Client: What surface does this minibinder cover on its target, the DUF4390 domain-containing protein from Wenzhouxiangella?

Consultant: A largely helical patch, with prolines and other nonpolar side chains beside a more polar edge. All structures and binding effects here are computed, not measured.

Client: The target sequence: MSACTADPDLHGHLRLIDPEPHWRGEVLGIRAGIDFEPGPRVIEALDHGVTIPIRFQSRIGPPLRRLPITDDPRSHRFEIRYLPLIRHYELTDLRSGEQTSYPRLAMVRDALAQPRWMETRHRDRHSGGSGWRLQARVEIDRKRLPSPMRLPVWFDRNWGLGDDWHTWKPEEYGGQ

The starting binder: QEVYSAEQLAYFLRFLQRGLRELDARQRRNGGGSSAEDRRIRREMKREYRRFLRQYRERQRRR

Predicted complex (target, then binder):
């Protein structure tokens, strides 16, 4: 088995695992894991003390071109940082404030892959327009990187990790 | 304002240099032409580079 042929994704990847709409009472969320594999330049940044910001995004709106996604203080953001003094990787869930440290980056990746319910911005199953679609994705939140990195990352595929928008019709998420 | 270590500053300087080299490569692929946006981005990256180079030098300065 050749290791050099086993990695077609040289820049890494970041995507939702089996995302599924799920209501908790009147609040709509997406139940999904997060499949994160950093590429070598993201790993380098992490090793040099750069916090890696990951953002779960959602939007709901008419089927034509999009209404903008605005910042939502309740959106799901995660941060990964390396703690060199104890040689651990720390995963922070910015919504709950929960922080957990792991001795290996692979364990952080495993923790992110566990299914979790992530609240969307849509909070009332009876509001919204007919035919509106729900969309969700995950990405590296490049706007929260340190200022010297914010422009160059747009030219580096290691930093453009994220998936295409997953889309659900009203009958699939329980809308109108 | 965040205070960065010398190691972080050196990393940022290398990161900005990579970005500037990528802009140079894009310009060569376009036959030497560049958009107004690419010229603005280059200027801003050069400004950031000089800013962080000053911080790095201040950390390395000897009395």
């Amino acid at each position: 088995m050749s290791a050099c042929t086993a990695d077609p994704d040289l820049h890494g990847h970041l995507r939702l695992i089996d995302p599924e709409p799920h209501w908790r009472g009147e609040v709509l969320g997406i139940r999904a894991g997060i499949d994160f594999e950093p590429g070598p330049r993201v790993i380098e940044a992490l090793d040099h003390g750069v916090t890696i910001p990951i953002r779960f995004q959602s939007r709901i709106g008419p089927p034509l071109r999009r209404l903008p996604i605005t910042d939502d203080p309740r959106s799901h953001r995660f941060e990964i940082r390396y703690l060199p003094l104890i040689r651990h990787y720390e995963l922070t869930d910015l919504r709950s404030g929960e922080q957990t440290s792991y001795p290996r980056l692979a364990m952080v990746r495993d923790a992110l892959a566990q299914p979790r319910w992530m609240e969307t911005r849509h909070r009332d199953r009876h509001s919204g327009g007919s035919g509106w679609r729900l969309q969700a994705r995950v990405e590296i939140d490049r706007k929260r990187l340190p200022s010297p990195m914010r422009l160059p990352v747009w030219f580096d595929r290691n930093w453009g990790l994220g998936d295409d928008w997953h889309t659900w019709k009203p009958e699939e998420y329980g809308g109108q | 304002q965040e205070v960065y270590s010398a190691e972080q500053l050196a990393y940022f300087l290398r990161f900005l240099q990579r970005g500037l080299r990528e802009l140079d490569a894009r310009q060569r692929r376009n036959g030497g032409g560049s958009s107004a946006e690419d010229r603005r981005i280059r200027r801003e990256m050069k400004r950031e580079y000089r800013r962080f180079l000053r911080q790095y030098r201040e950390r390395q300065r000897r009395r």

In the first trial, does p.Glu7Ser + p.Arg18His + p.Met45Ile weaken or strengthen the grip? Binder Glu7 touches target His48, Arg18 salt-bridges target Glu44, and Met45 meets target Leu151 and Pro152.

Consultant: It weakens the predicted grip. Ser7 only grazes the histidine and His18 loses the salt bridge, while Ile45 keeps both partners. The lost contacts may contribute, but no swap is isolated.

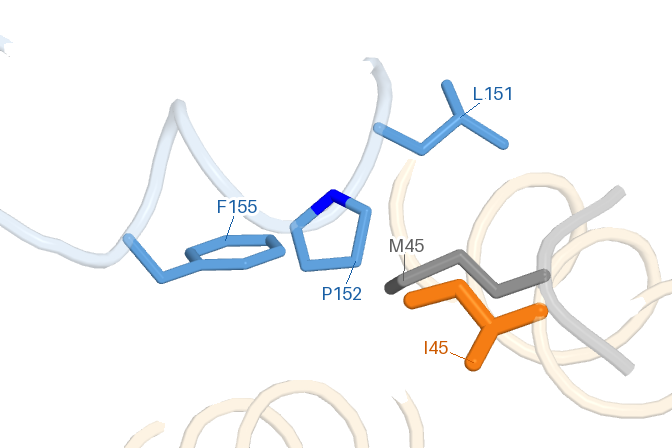
The p.Met45Ile swap near target Leu151, Pro152 and Phe155, with the old side chain gray, the new one orange and target residues blue. The close-ups each come from a single predicted structure, whose polar contacts are dashed; some don't hold up in repeat predictions, and the text doesn't count them.

Client: I'm thinking about p.Arg63Gln, at the binder's tip, which has no lasting target contact. Worth it?

Consultant: Not for binding; no change is expected. Gln63 also stays clear, though binder Tyr4 now meets target Pro146.

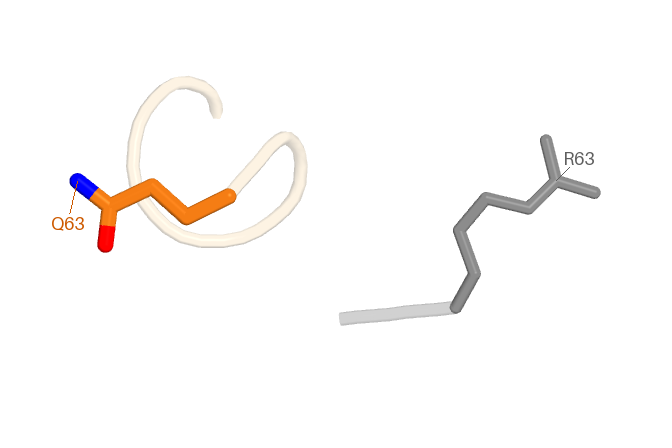
The p.Arg63Gln swap, with the old binder laid onto the new pose and no target residue near enough to draw.

Client: Is binding impaired by p.Glu22Asp + p.Leu23Ile + p.Glu44Met + p.Met45Glu? Binder Glu22 and Leu23 touch target Phe155; binder Glu44 and Met45 touch target Leu151, with Met45 also reaching Pro152.

Consultant: Yes, predicted binding is impaired. Asp22 and Ile23 leave Phe155, Met44 keeps Leu151, and Glu45 retains only Pro152, which binder Leu16 loses. Thinner cover on this nonpolar surface is a plausible cause.

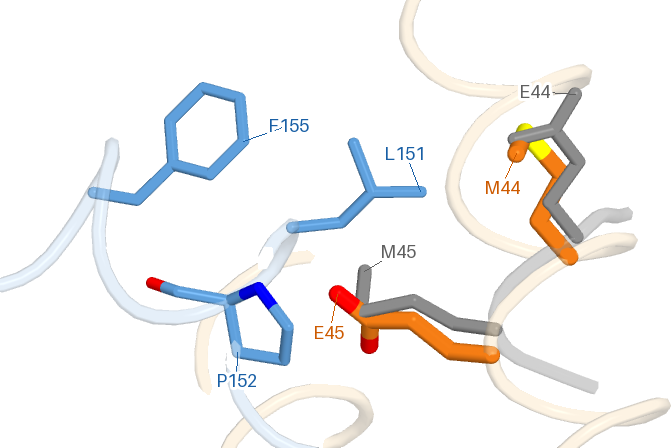
The p.Met45Glu and p.Glu44Met swaps near target Leu151, Pro152 and Phe155.

Client: Binder Tyr11 lies against target Glu44, Ala45, His48, Val50 and Met149, while binder Glu22 and Ile41 touch target Phe155, Ile41 also Leu151. True or false: p.Tyr11His + p.Glu22Leu + p.Ile41Phe makes a weaker binder.

Consultant: True, it is predicted to be far weaker, with no reliable placement on the target. Histidine may fill the tyrosine's broad site poorly, but the other swaps could share the blame.

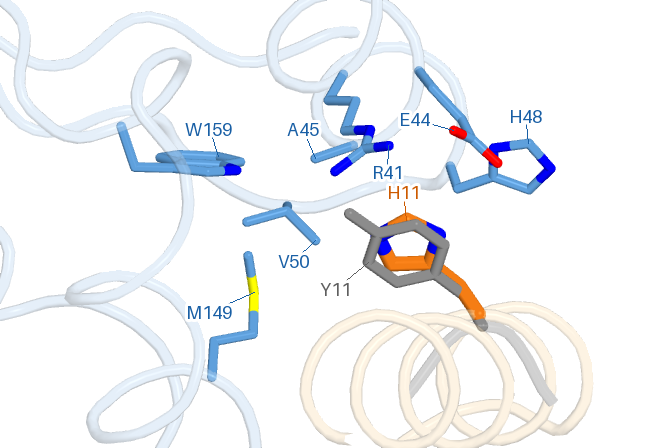
The p.Tyr11His swap near target Glu44, Ala45, His48, Val50 and Met149.

Client: Does p.Glu7Phe + p.Glu48Asp + p.Phe52His loosen or tighten the grip? Binder Glu7 touches target His48, Glu48 brushes target Ser147 and Pro148, and Phe52 rests on that proline.

Consultant: Neither; the modelled grip is essentially unchanged. Phe7 and His52 keep the same partners, and Asp48 grazes target Leu151. These positions seem tolerant.

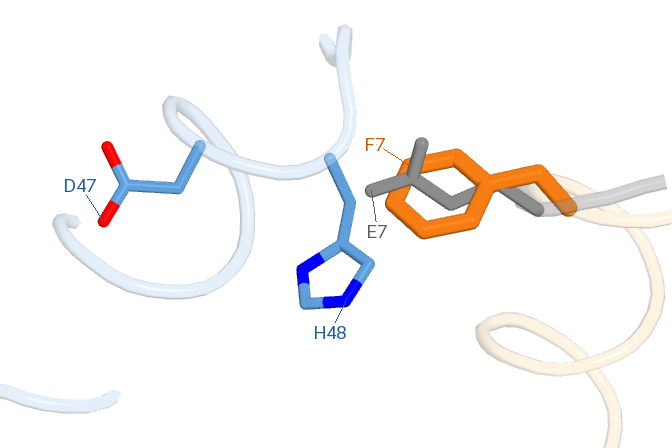
The p.Glu7Phe swap near target Asp47 and His48.

Client: Is p.Phe15Lys + p.Leu16Val + p.Arg26Val worth it? Binder Phe15 contacts target Met149, Pro152, Val153 and Trp159; Leu16 contacts target Pro148 and Pro152, and Arg26 target Phe155.

Consultant: Probably not; binding is predicted to fall sharply, and no dependable pose emerges. Burying lysine's charge among nonpolar residues is a likely cost, though it is not tested alone.

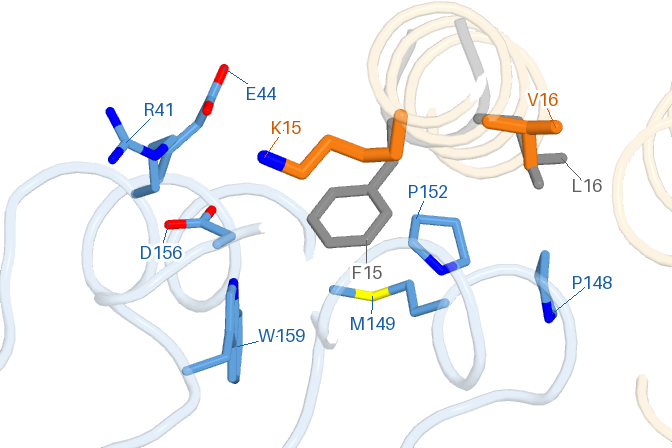
The p.Phe15Lys and p.Leu16Val swaps near target Pro148, Met149, Pro152 and Trp159.

Client: Is binding impaired by p.Glu22Asp alone, shortening a side chain that touches target Phe155?

Consultant: No, predicted binding is preserved. Asp22 still reaches the ring, although binder Gln8 loses its hydrogen bond to target Gly49's backbone. This swap by itself therefore does not explain the earlier combined loss.

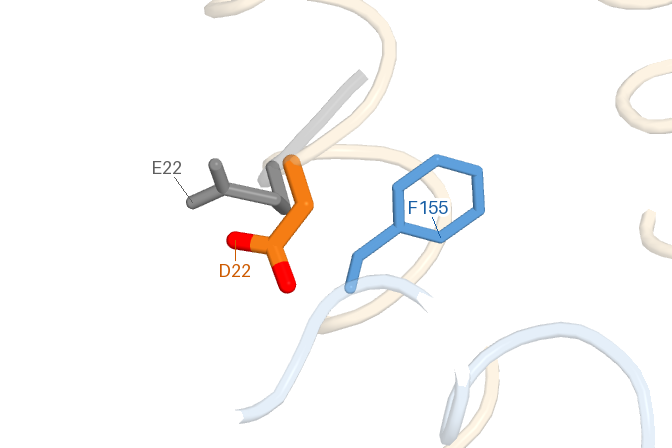
The p.Glu22Asp swap beside target Phe155.

Client: True or false: p.Phe15Val, replacing the ring against target Met149, Pro152, Val153 and Trp159, makes a weaker binder.

Consultant: False, it is predicted to bind more strongly and becomes the baseline. Val15 keeps only Met149 and Pro152, and binder Gln8 shifts its backbone hydrogen bond from target Gly49 to His48. Perhaps a smaller nonpolar group lets the helix settle more comfortably.

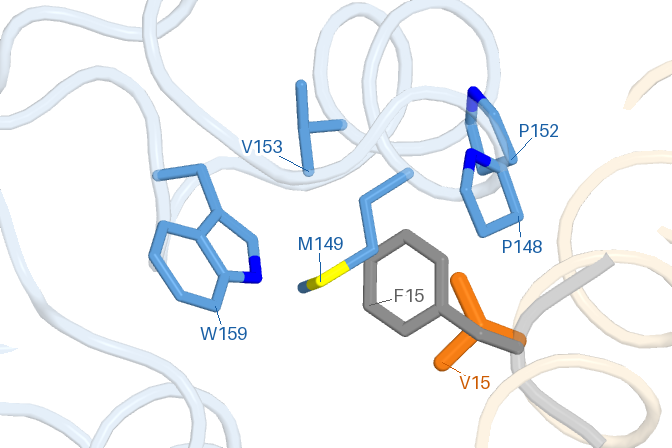
The p.Phe15Val swap near target Met149, Pro152, Val153 and Trp159.

Client: Does p.Glu22Lys + p.Glu48Met + p.Arg51Lys weaken or strengthen that baseline? Binder Glu22 touches target Phe155, Glu48 skims target Ser147 and Pro148, and Arg51 hydrogen-bonds to that serine.

Consultant: Neither, according to the prediction. Lys22 adds a hydrogen bond to Phe155's backbone and Met48 packs against Ser147 and Pro148, but Lys51 loses contact. Gains and losses may cancel.

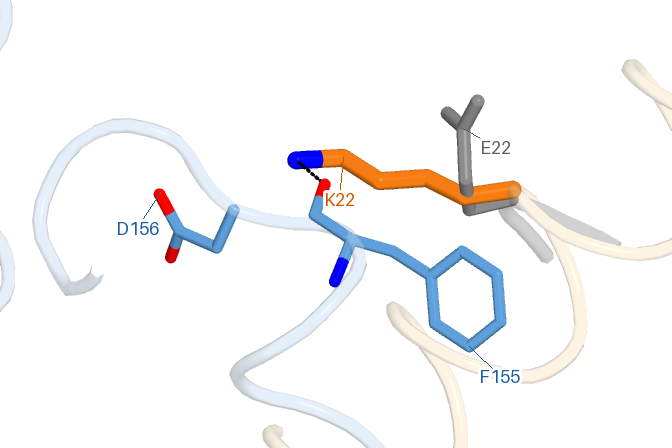
The p.Glu22Lys swap near target Phe155 and Asp156.

Client: Consider p.Leu16Glu + p.Arg18Leu + p.Arg26Gln + p.Met45His. Binder Leu16 and Met45 share target Pro152 and touch Pro148 and Leu151 respectively; Arg18 pairs with target Glu44, and Arg26 meets target Phe155. Worth it?

Consultant: Probably not; a large drop in binding is predicted. Glu16 and His45 both lose Pro152, and Leu18 disengages. Gln26 keeps Phe155, but binder Ile41 loses it. Polar groups probably suit the proline surface poorly, though the causes are entangled.

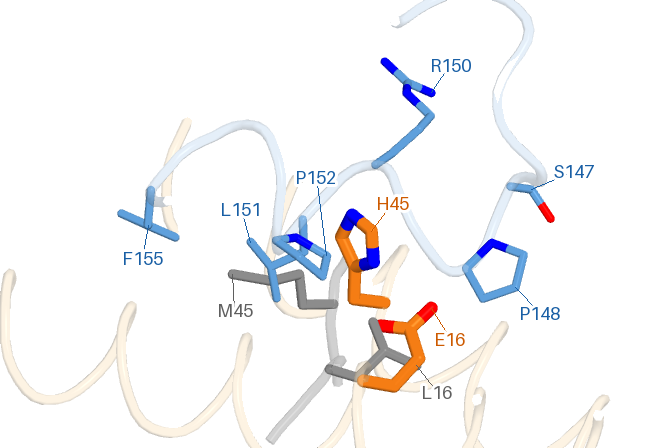
The p.Met45His and p.Leu16Glu swaps near target Pro148, Leu151 and Pro152.

Client: Is binding impaired by p.Phe12Ile + p.Glu22Ala + p.Arg51Glu? Binder Phe12 spans target Pro146, Pro148 and Met149; Glu22 touches target Phe155, and Arg51 bonds to target Ser147.

Consultant: Yes, the prediction shows impairment. Ile12 keeps only Pro148, Ala22 still touches Phe155, and Glu51 detaches. Binder Gln8 also loses its hydrogen bond, and Leu16 its Pro148 contact. The missing ring is a reasonable suspect, since flat aromatics stack well on prolines.

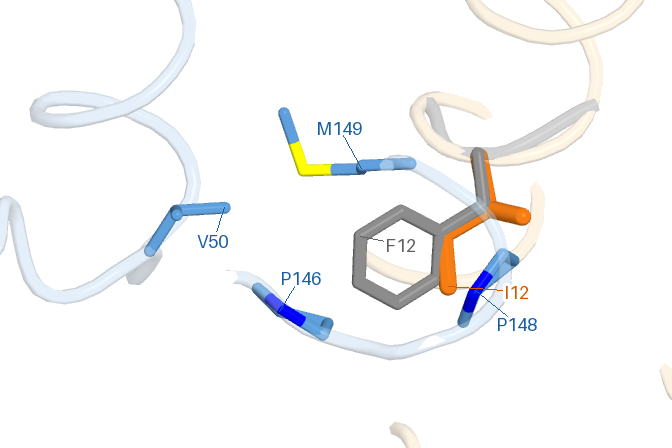
The p.Phe12Ile swap near target Pro146, Pro148 and Met149.

Client: Binder Glu7 touches target His48, Arg21 has no steady partner, and Phe52 meets target Pro148. True or false: p.Glu7Arg + p.Arg21Asp + p.Phe52Ile weakens binding.

Consultant: False, predicted binding strengthens, and all three swaps enter the baseline. Arg7 keeps His48 and hydrogen-bonds to target Asp47's backbone. Asp21 stays clear, Ile52 keeps Pro148, and binder Met45 gains target Phe155. Arginine's reach and positive charge may suit this acidic edge, but the credit cannot be divided.

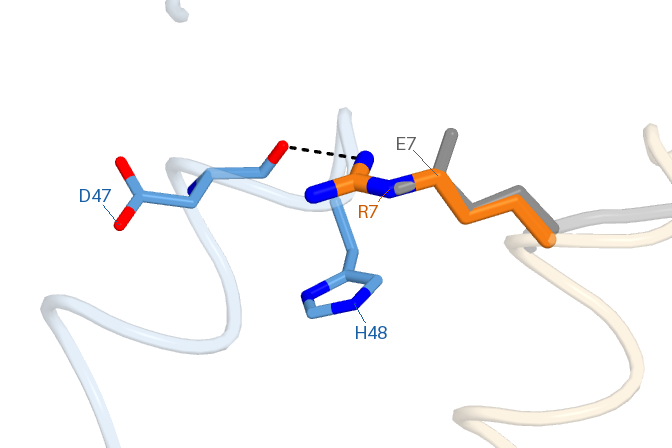
The p.Glu7Arg swap near target Asp47 and His48.

Client: Does p.Glu44Trp, where the binder touches target Leu151, weaken or strengthen the grip?

Consultant: It weakens the computed grip. Trp44 touches the same leucine and gains no partner, so the contacts do not explain the loss.

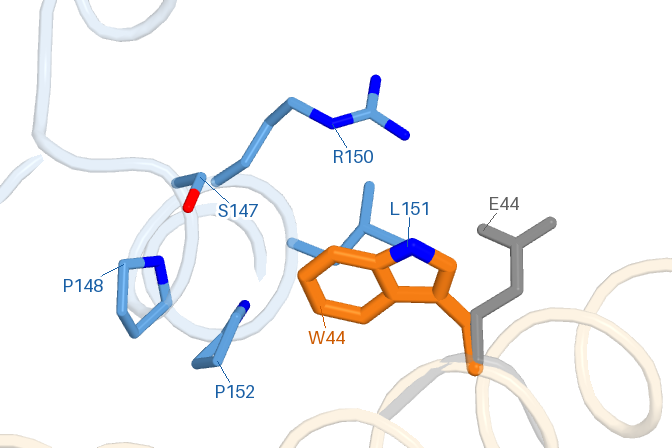
The p.Glu44Trp swap near target Arg150, Leu151 and Pro152.

Client: What about p.Tyr4His + p.Phe12Tyr + p.Arg18Ala + p.Ile41Met? Binder Tyr4 grazes target Pro146 and Pro148, and Phe12 covers both plus Met149. Arg18 pairs with target Glu44 near Arg41, and Ile41 touches target Phe155. Worth it?

Consultant: Not for binding; little change is expected. Tyr12 keeps the ring's contacts and Met41 adds target Leu151. His4 and Ala18 disengage, and binder Arg14 loses a hydrogen bond to target His48. The salt bridge seems dispensable here, perhaps because removing Arg18 also relieves repulsion from target Arg41.

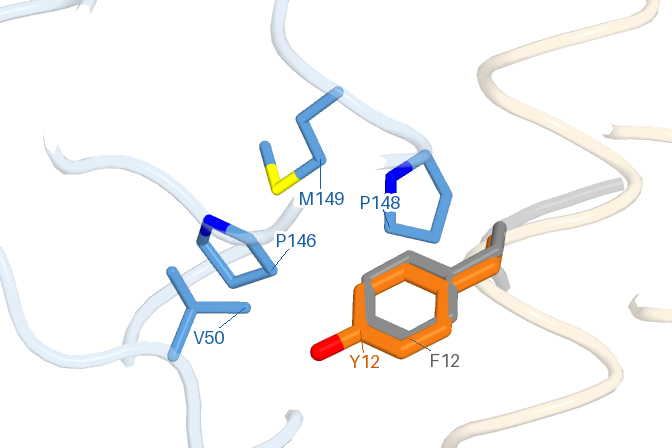
The p.Phe12Tyr swap near target Pro146, Pro148 and Met149.

Client: Is binding impaired by p.Tyr4Phe + p.Leu20Ile + p.Ile41Ser + p.Glu48Ile? Binder Tyr4 brushes target Pro146 and Pro148, Leu20 has no steady contact, Ile41 meets target Phe155, and Glu48 skims target Ser147 and Pro148.

Consultant: Not at all; predicted binding is enhanced, and this becomes the baseline. Phe4 settles on both prolines, Ile48 on Pro148, and Ser41 on target Leu151 and Phe155, while Ile20 stays clear. Binder Leu16 loses Pro148, and Arg51 its Ser147 bond. Better nonpolar cover of the prolines may drive the combined gain.

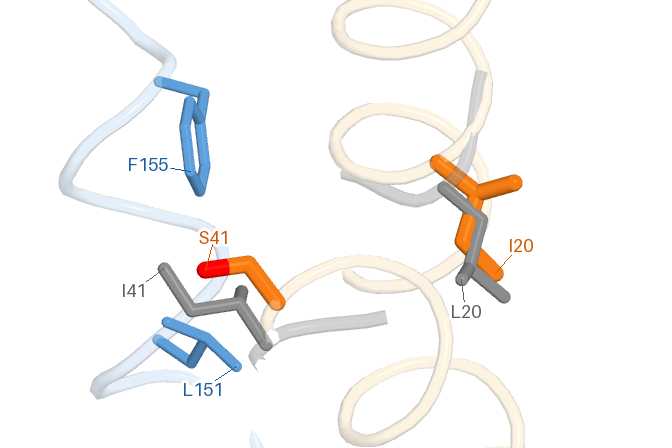
The p.Ile41Ser and p.Leu20Ile swaps with target Leu151 and Phe155.

Client: True or false: p.Leu16Val, where the binder touches target Pro152, makes a weaker binder.

Consultant: False; predicted binding barely shifts, so the baseline stays. Val16 keeps Pro152, and binder Ile48 gains target Leu151. A smaller nonpolar group appears sufficient.

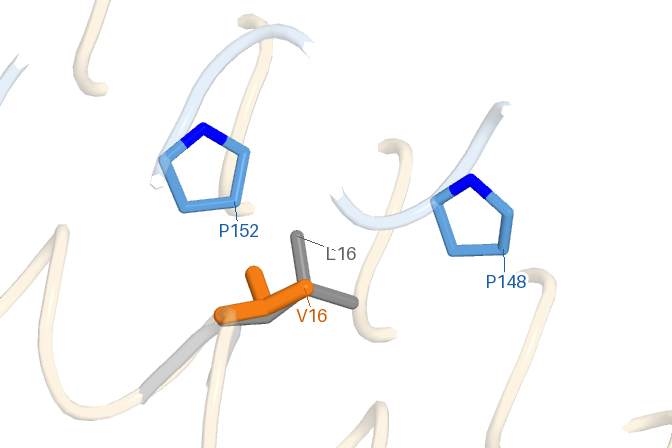
The p.Leu16Val swap near target Pro148 and Pro152.

Client: Which design comes out best?

Consultant: The one carrying p.Tyr4Phe + p.Glu7Arg + p.Phe15Val + p.Leu20Ile + p.Arg21Asp + p.Ile41Ser + p.Glu48Ile + p.Phe52Ile. It is predicted to bind far better than the start, with a confidently modelled interface.

Its sequence: QEVFSARQLAYFLRVLQRGIDELDARQRRNGGGSSAEDRRSRREMKRIYRRILRQYRERQRRR

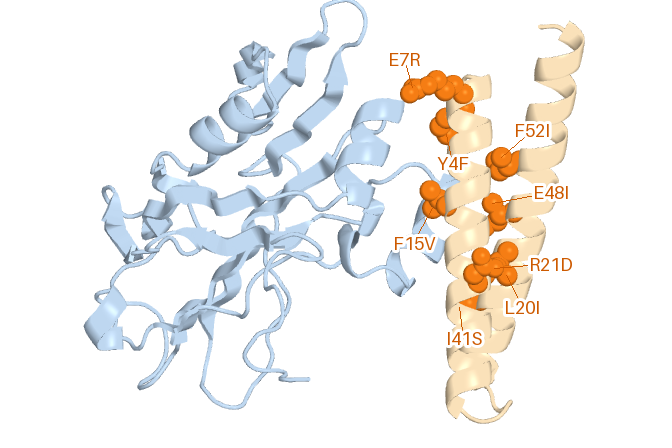
The whole final complex, target pale blue and binder pale orange, with side chains that differ from the start as orange spheres.

Client: So what does this target want?

Consultant: The predictions favor nonpolar cover over target Pro146, Pro148, Met149, Leu151, Pro152 and Phe155. On the binder, that means aromatic rings at 4 and 12, valine rather than phenylalanine at 15, leucine or valine at 16, Leu23, Met45, and isoleucines at 48 and 52. At the polar edge, they favor keeping Tyr11, with Arg7 and Gln8 bonding to the backbone of target Asp47 and His48. Binder position 22 appears flexible.

They argue against tryptophan at binder position 44 and, less certainly because the swaps come in groups, against charged or polar residues at 15, 16 and 45, histidine at 11, and losing the ring at 12.